# Side-chain swaps in a minibinder against the protease Prp

The target is the ribosomal processing cysteine protease Prp from Eubacteriales. The binding site is a mostly helical surface that mixes nonpolar side chains with polar and acidic ones.

Target sequence: MIKINIGKDSAGTIRTFVVKGHAGFAEEGSDIVCSAISAIAYTAVGAIEELIGLKGFFKQKNGFMSCKLDMELSPEKRHDANVIMATAEIGFKQIEFAYPDYVKVLDEEV

The binder has 94 residues in three helices and starts as: GSSSLSLEIVKELLKEFAKIVKEGAKKARERLEAGEIDEETAIYEALENGARAMLRLIRRLEEELEKTDDEEVRKQLEALIEALSLFAKAIQRF

Folding the sequences together gives this model.
Amino acid sequence: MIKINIGKDSAGTIRTFVVKGHAGFAEEGSDIVCSAISAIAYTAVGAIEELIGLKGFFKQKNGFMSCKLDMELSPEKRHDANVIMATAEIGFKQIEFAYPDYVKVLDEEV
Amino acid sequence: GSSSLSLEIVKELLKEFAKIVKEGAKKARERLEAGEIDEETAIYEALENGARAMLRLIRRLEEELEKTDDEEVRKQLEALIEALSLFAKAIQRF
């Protein structure tokens, strides 16, 4: 099971996503469901790095991804980052819908 | 085995994908800085470039699908193609 935790503040603004686990869709090693999640994450991260101008907010290792935007941002940059993060959330939920036995998307308050 | 080789090809294609996505976002930033587009447009262009890169990735995966008769590899490639197609469609609705 892969668990994707979407961290939202009190206004509903997405500040984090954290991906943990393995889907078990295929044999040992990288799982194709993990590959789909990675593609979605890389799309969001690339846009945030270049358009918001952030570094060091994304970490990845086997069975783990973390995107954390806890830093202070201008209201405009926070809004722009949220558009990008909301797009990633849509993608993660589409994977959950397609592979519900392998992926769970969870909301949490941060 | 052939399963391992094909999954290694997928990892390499994802590395290329990540690079293309970042370069497209960089190009959107350059247009923003040049005053050619506003911030909202730059975000849309970066995300749409990601969708186009995803369509290229899908075509590459379809080529790999045609090259293999290994059922495990085919199952995995078909699932990845479907998942990426869903996300690319979601971006195009912006």

Every structure and every change in binding described here is computed, and none comes from a laboratory measurement. Each candidate makes one swap in the working design, the best binder so far, and is compared with it.

## 1. Histidine in place of Leu86

Leu86, on the binder's third helix, only grazes target Gln94 and Ala98. With histidine there, the candidate scores below the working design and is dropped. His86 rests against Gln94, but binder Phe87 loses contact with target Thr43, which may outweigh that gain.

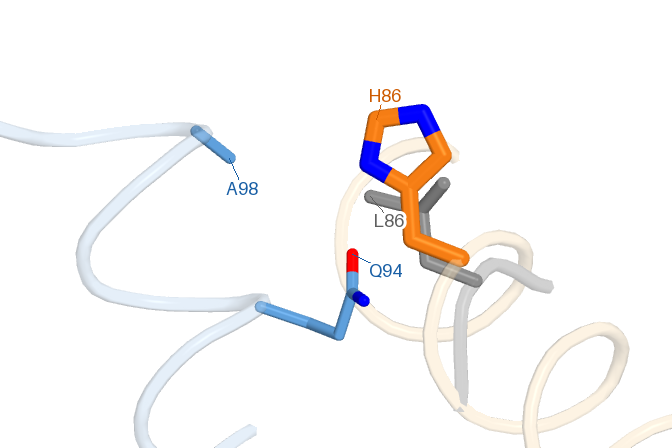
Histidine (orange) in place of Leu86 (gray), with target Gln94 and Ala98 in blue. Here and below, any dashes link polar atoms that lie close in one sampled model; the text counts only contacts that most of the models share.

## 2. Histidine in place of Lys26

Lys26, on the binder's first helix, lies against target Glu50. The histidine candidate scores below the working design. Although His26 forms a hydrogen bond to Glu50, a mostly neutral ring probably complements this acidic spot less well than positively charged lysine, which stays.

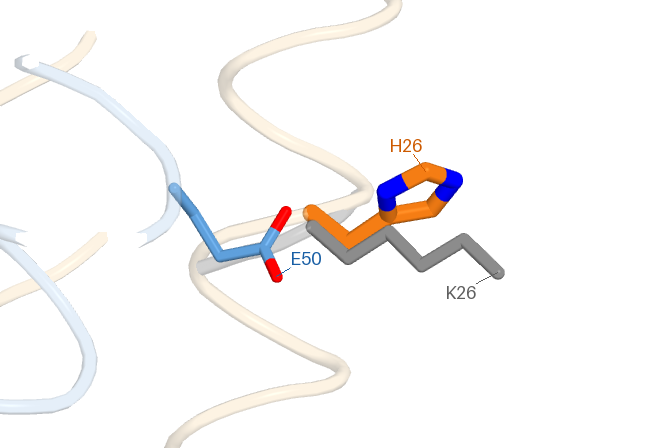
Histidine in place of Lys26, beside target Glu50.

## 3. Tyrosine in place of Leu84

Binder Leu84, on the third helix, makes faint contact with target Ala36 and Ala39. Tyrosine scores far below leucine and is discarded. The predicted placement of this candidate is too uncertain for its contacts to be read, though the large ring may be hard to accommodate.

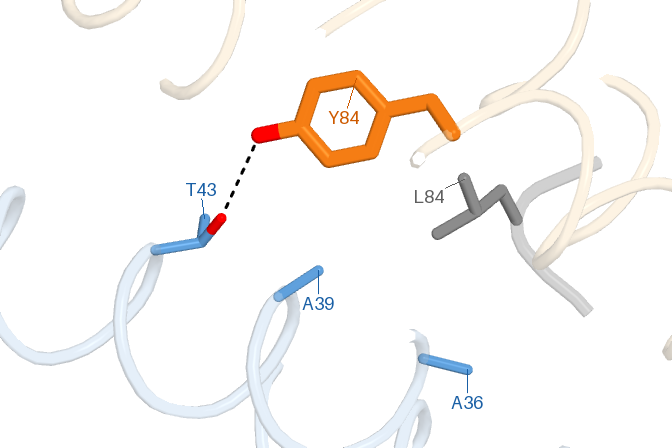
Tyrosine in place of Leu84, with target Ala36, Ala39 and Thr43.

## 4. Methionine in place of Leu7

Early in the binder's first helix, Leu7 just reaches target Ile32. The methionine candidate scores above the working design and replaces it. Met7 settles against Ile32, and binder Phe87 gains a backbone hydrogen bond to target Gln94. The longer, flexible side chain likely closes a nonpolar gap.

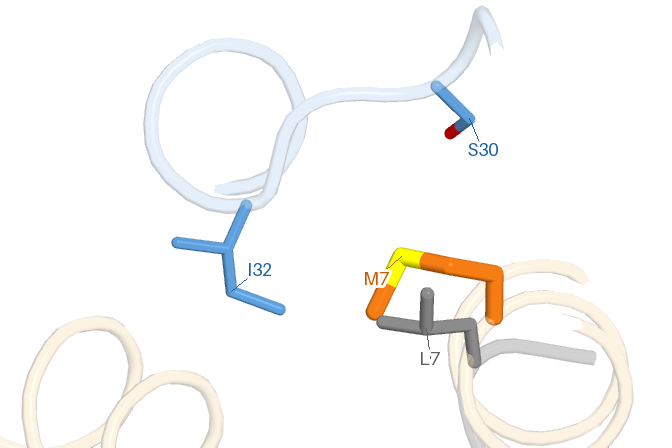
Methionine in place of Leu7, near target Ser30 and Ile32.

## 5. Serine in place of Glu39

Glu39, on the binder's second helix, forms a salt bridge with target Lys77 and sits near the target's acidic Glu76 and Asp80. Serine scores above glutamate, and the swap is carried forward. Ser39 hydrogen-bonds to Asp80, while binder Ala42 gains contact with target Leu51. A small polar group probably relieves repulsion while still partnering the acid, repaying the lost salt bridge.

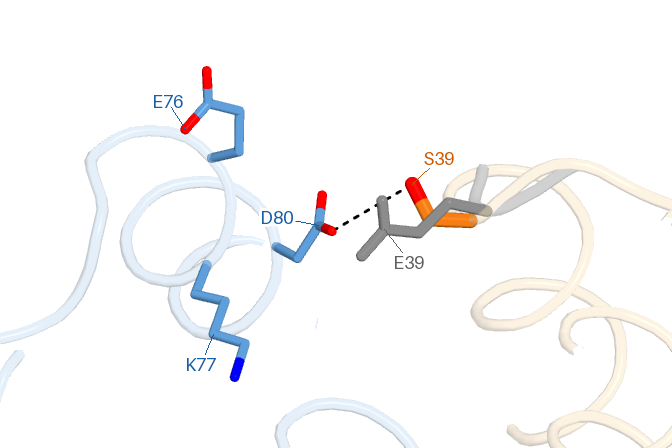
Serine in place of Glu39, with target Glu76, Lys77 and Asp80.

## 6. Tyrosine in place of Leu84, alongside Met7 and Ser39

In the updated binder, Leu84 still only brushes target Ala36 and Ala39. The tyrosine candidate scores far below the working design and is set aside. Tyr84 contacts both alanines and hydrogen-bonds to the backbone of target Ser35 and Ala36. However, binder Leu80 loses target Ser35, binder Phe87 loses target Thr43, and binder Ala79 loses its hydrogen bond to target Tyr99. The ring seems to fit by displacing its neighbours.

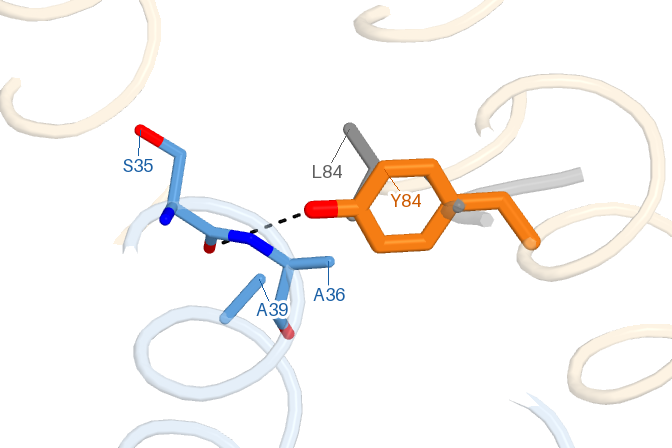
Tyrosine in place of Leu84, with target Ser35, Ala36 and Ala39.

## 7. Isoleucine in place of Leu86

Binder Leu86 now makes a backbone hydrogen bond to target Gln94. Isoleucine scores below leucine, so the working design stands. Ile86 touches Gln94 without that bond and, as with histidine, binder Phe87 parts from target Thr43. Leucine may help to position the neighbouring ring.

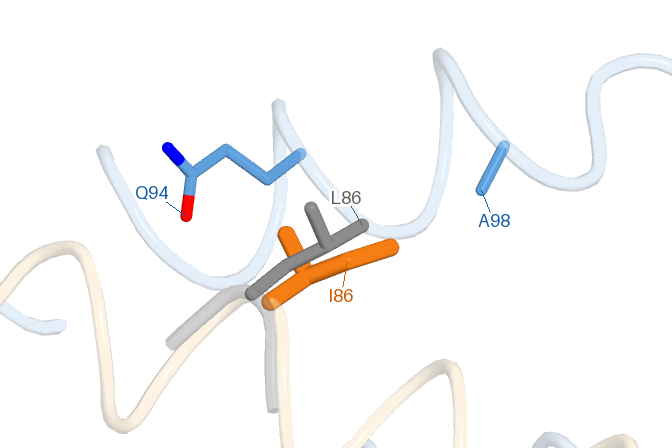
Isoleucine in place of Leu86, near target Gln94 and Ala98.

## 8. Glutamine in place of Arg29

Arg29, on the binder's first helix, lies along target Glu50 and forms a salt bridge with it. This swap scores below the working design and is not kept. Gln29 touches target Glu50 and Leu51, but the salt bridge disappears, as does binder Ala42's contact with Leu51. The missing positive charge is the likeliest cost.

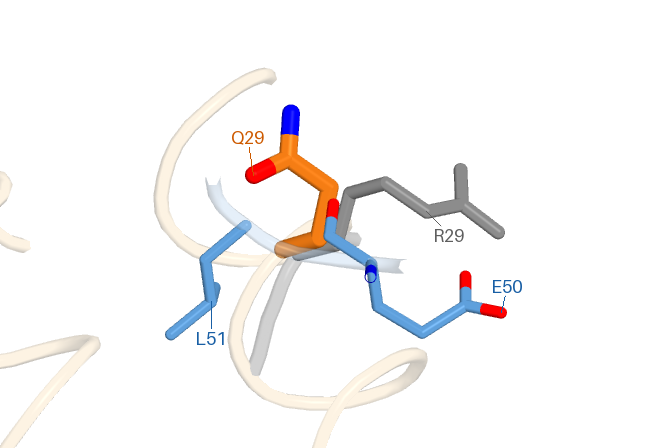
Glutamine in place of Arg29, with target Glu50 and Leu51.

## 9. Leucine in place of Ile91

Late in the binder's third helix, Ile91 rests on target Thr87. The candidate with leucine scores below the working design, and isoleucine stays. Leu91 meets target Thr43 instead; binder Leu84 gains target Ala36, while binder Ala42 loses target Leu51. Since the two side chains are isomers, their branching probably makes the difference.

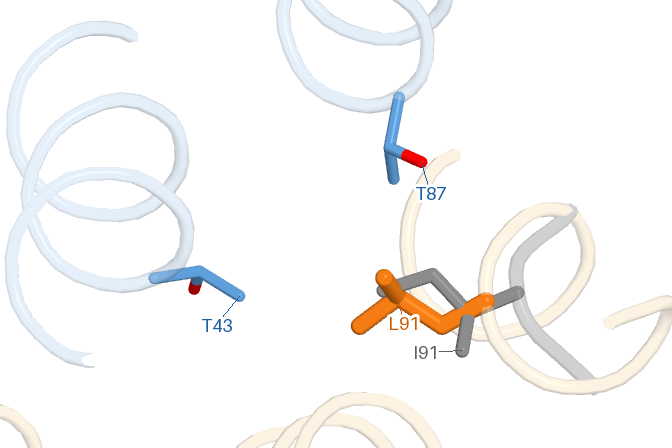
Leucine in place of Ile91, with target Thr43 and Thr87.

## 10. Leucine in place of Ser39

Binder Ser39 hydrogen-bonds to target Asp80. With leucine, the candidate scores far below the working design and is dropped. Leu39 presses against Asp80 without a hydrogen bond, binder Leu14 loses target Ala39, and binder Leu86 loses its bond to target Gln94. Being uncharged is apparently not enough here, as a bulky nonpolar group is a poor partner for a carboxylate.

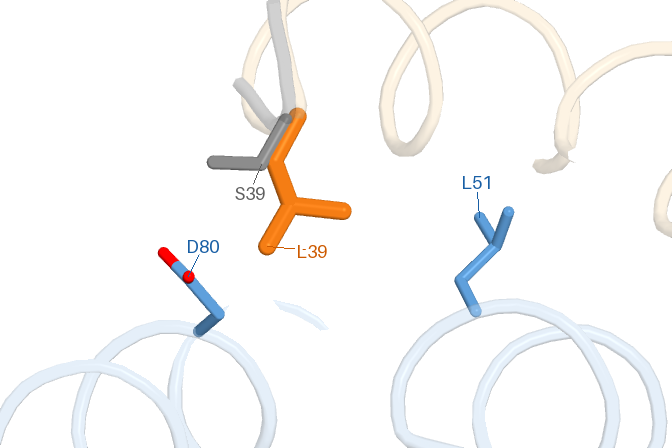
Leucine in place of Ser39, near target Leu51 and Asp80.

## 11. Valine in place of Gln76

Gln76, early in the binder's third helix, leans on target Ile32. Valine scores far below glutamine and is not adopted. Val76 keeps Ile32 and adds contact and a backbone hydrogen bond with target Tyr99. Binder Ala79 loses its own bond to Tyr99, and binder Met7 and Leu14 lose target Ile32 and Ala39, respectively. With new contacts also appearing elsewhere, the binder seems to shift into a less favorable position.

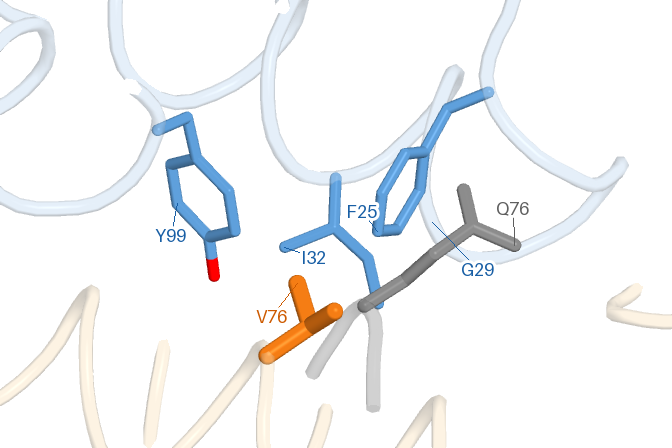
Valine in place of Gln76, with the old binder overlaid on the new pose beside target Phe25, Gly29, Ile32 and Tyr99.

## 12. Methionine in place of Phe94

Phe94, the binder's terminal residue just beyond the third helix, contacts target Thr87 and Ile90. The methionine candidate scores above the working design and takes its place. Met94 only skims Thr87 and nothing is gained elsewhere, so the contacts do not explain the improvement.

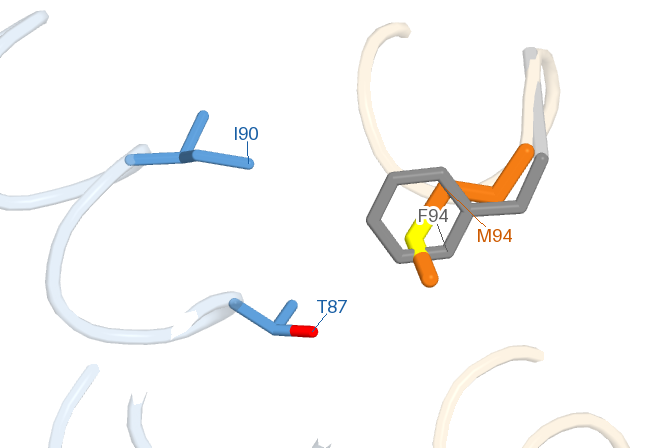
Methionine in place of Phe94, with target Thr87 and Ile90.

## 13. Methionine in place of Phe87

Phe87, on the binder's third helix, spans target Ile40, Thr43, Thr87 and Gly91. Here methionine scores far below the working design, which keeps its phenylalanine. Met87 retains only Ile40 and Gly91, although binder Met94 now settles on target Thr87. A slender chain probably cannot fill this patch as a broad, rigid ring does.

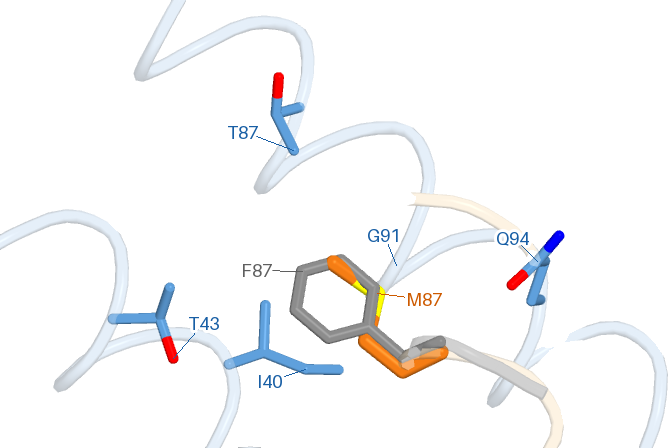
Methionine in place of Phe87, among target Ile40, Thr43, Thr87, Gly91 and Gln94.

## 14. Serine in place of Ala79

Binder Ala79, on the third helix, touches target Tyr99 and makes a backbone hydrogen bond to it. The serine candidate scores about level with the working design, and alanine is retained. Ser79 preserves both interactions, suggesting that its hydroxyl adds little.

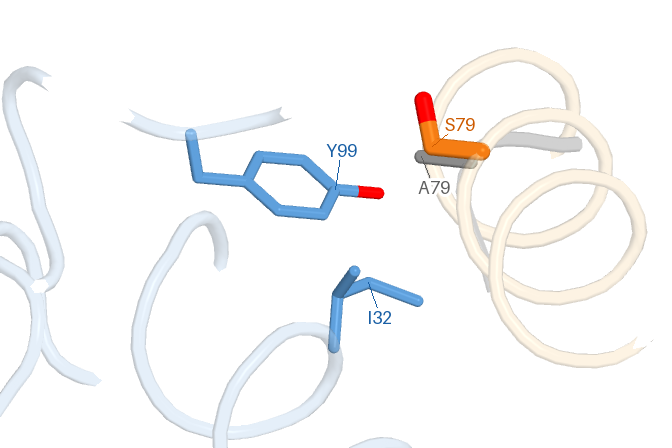
Serine in place of Ala79, near target Ile32 and Tyr99.

## 15. Arginine in place of Gln76

Binder Gln76 still lies against target Ile32. Arginine scores far below it and is discarded. Arg76 leaves Ile32 for target Tyr99 and Tyr102, touching and hydrogen-bonding to both. As with valine, new contact with Tyr99 accompanies a large drop, so glutamine may support a better seating of this end of the helix.

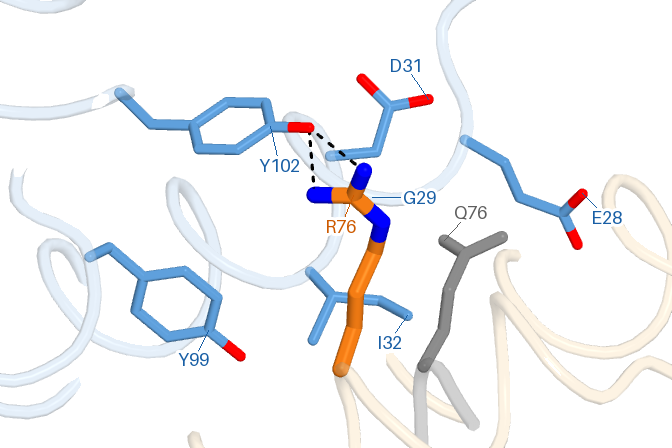
Arginine in place of Gln76, with target Glu28, Gly29, Asp31, Ile32, Tyr99 and Tyr102.

## 16. Valine in place of Glu72

Glu72, on the binder's third helix, has no consistent contact with the target. The two versions score about the same, and glutamate remains. Val72 finds no steady partner either, which likely explains why the swap matters so little.

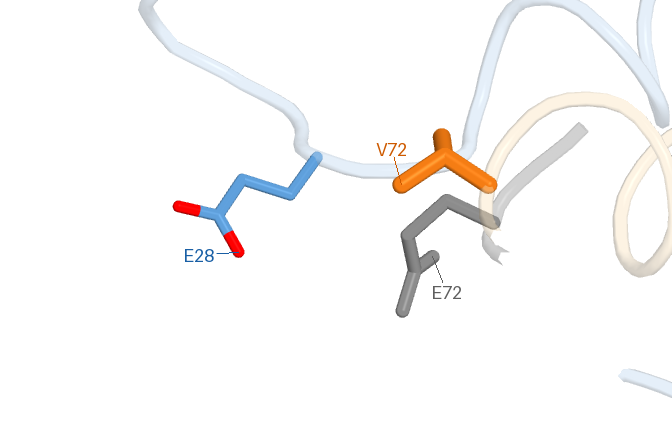
Valine in place of Glu72, with target Glu28.

## 17. Valine in place of Ala42

Ala42, on the binder's second helix, sits against target Leu51. The valine candidate scores roughly even with the working design and is not carried forward. Val42 only grazes Leu51. Binder Ile43 and Tyr44 gain target Val83, and binder Arg29 hydrogen-bonds to the backbone of target Glu50, but binder Ala79 loses target Tyr99. These changes may cancel out.

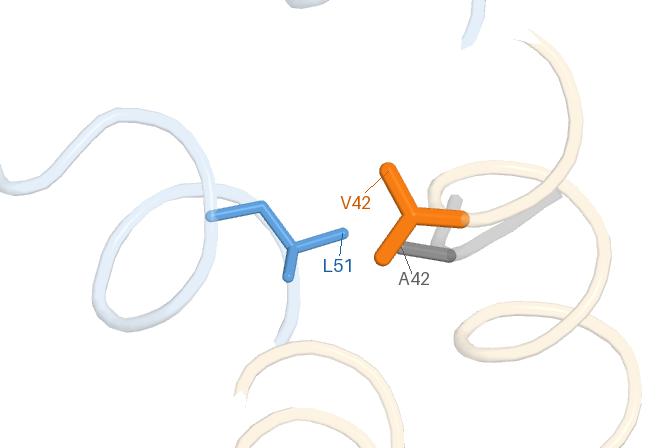
Valine in place of Ala42, beside target Leu51.

## The final design and what the target favors

The best design overall is candidate 12, with methionine in place of Leu7, serine in place of Glu39 and methionine in place of Phe94. It scores far above the starting design, and its interface is predicted with confidence.

Final sequence: GSSSLSMEIVKELLKEFAKIVKEGAKKARERLEAGEIDSETAIYEALENGARAMLRLIRRLEEELEKTDDEEVRKQLEALIEALSLFAKAIQRM

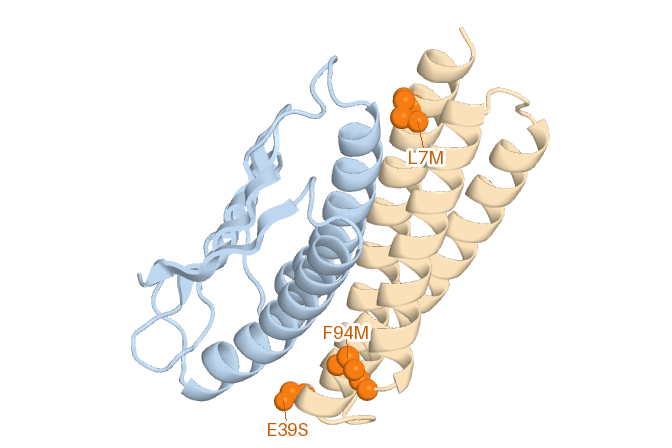
The final complex, with the target in pale blue, the binder in pale orange and side chains that differ from the start as orange spheres.

The predictions favor a closely fitted nonpolar core. Binder position 87 prefers an aromatic ring over target Ile40, Thr43, Thr87 and Gly91, supported by leucine at 86 and isoleucine at 91. Binder Leu14, Phe17, Val21, Ile43, Leu47 and Leu80 also carry the modelled interface, though no swap tests them. Around target Ile32, the preferred binder residues are Met7 and Gln76. Methionine is also favored at 94, for reasons the contacts leave open.

Along the acidic edge, the predictions favor positive side chains at binder positions 26 and 29, facing target Glu50. Position 39 does best with small, polar serine, although its hydrogen bond to target Asp80 is not among the final model's contacts.

The changes to avoid, by these predictions, are an acidic or bulky nonpolar residue at binder position 39, loss of charge at 26 or 29, valine or arginine at 76, tyrosine at 84 and methionine at 87. An added local contact tends not to improve predicted binding when it unsettles the rest of the interface.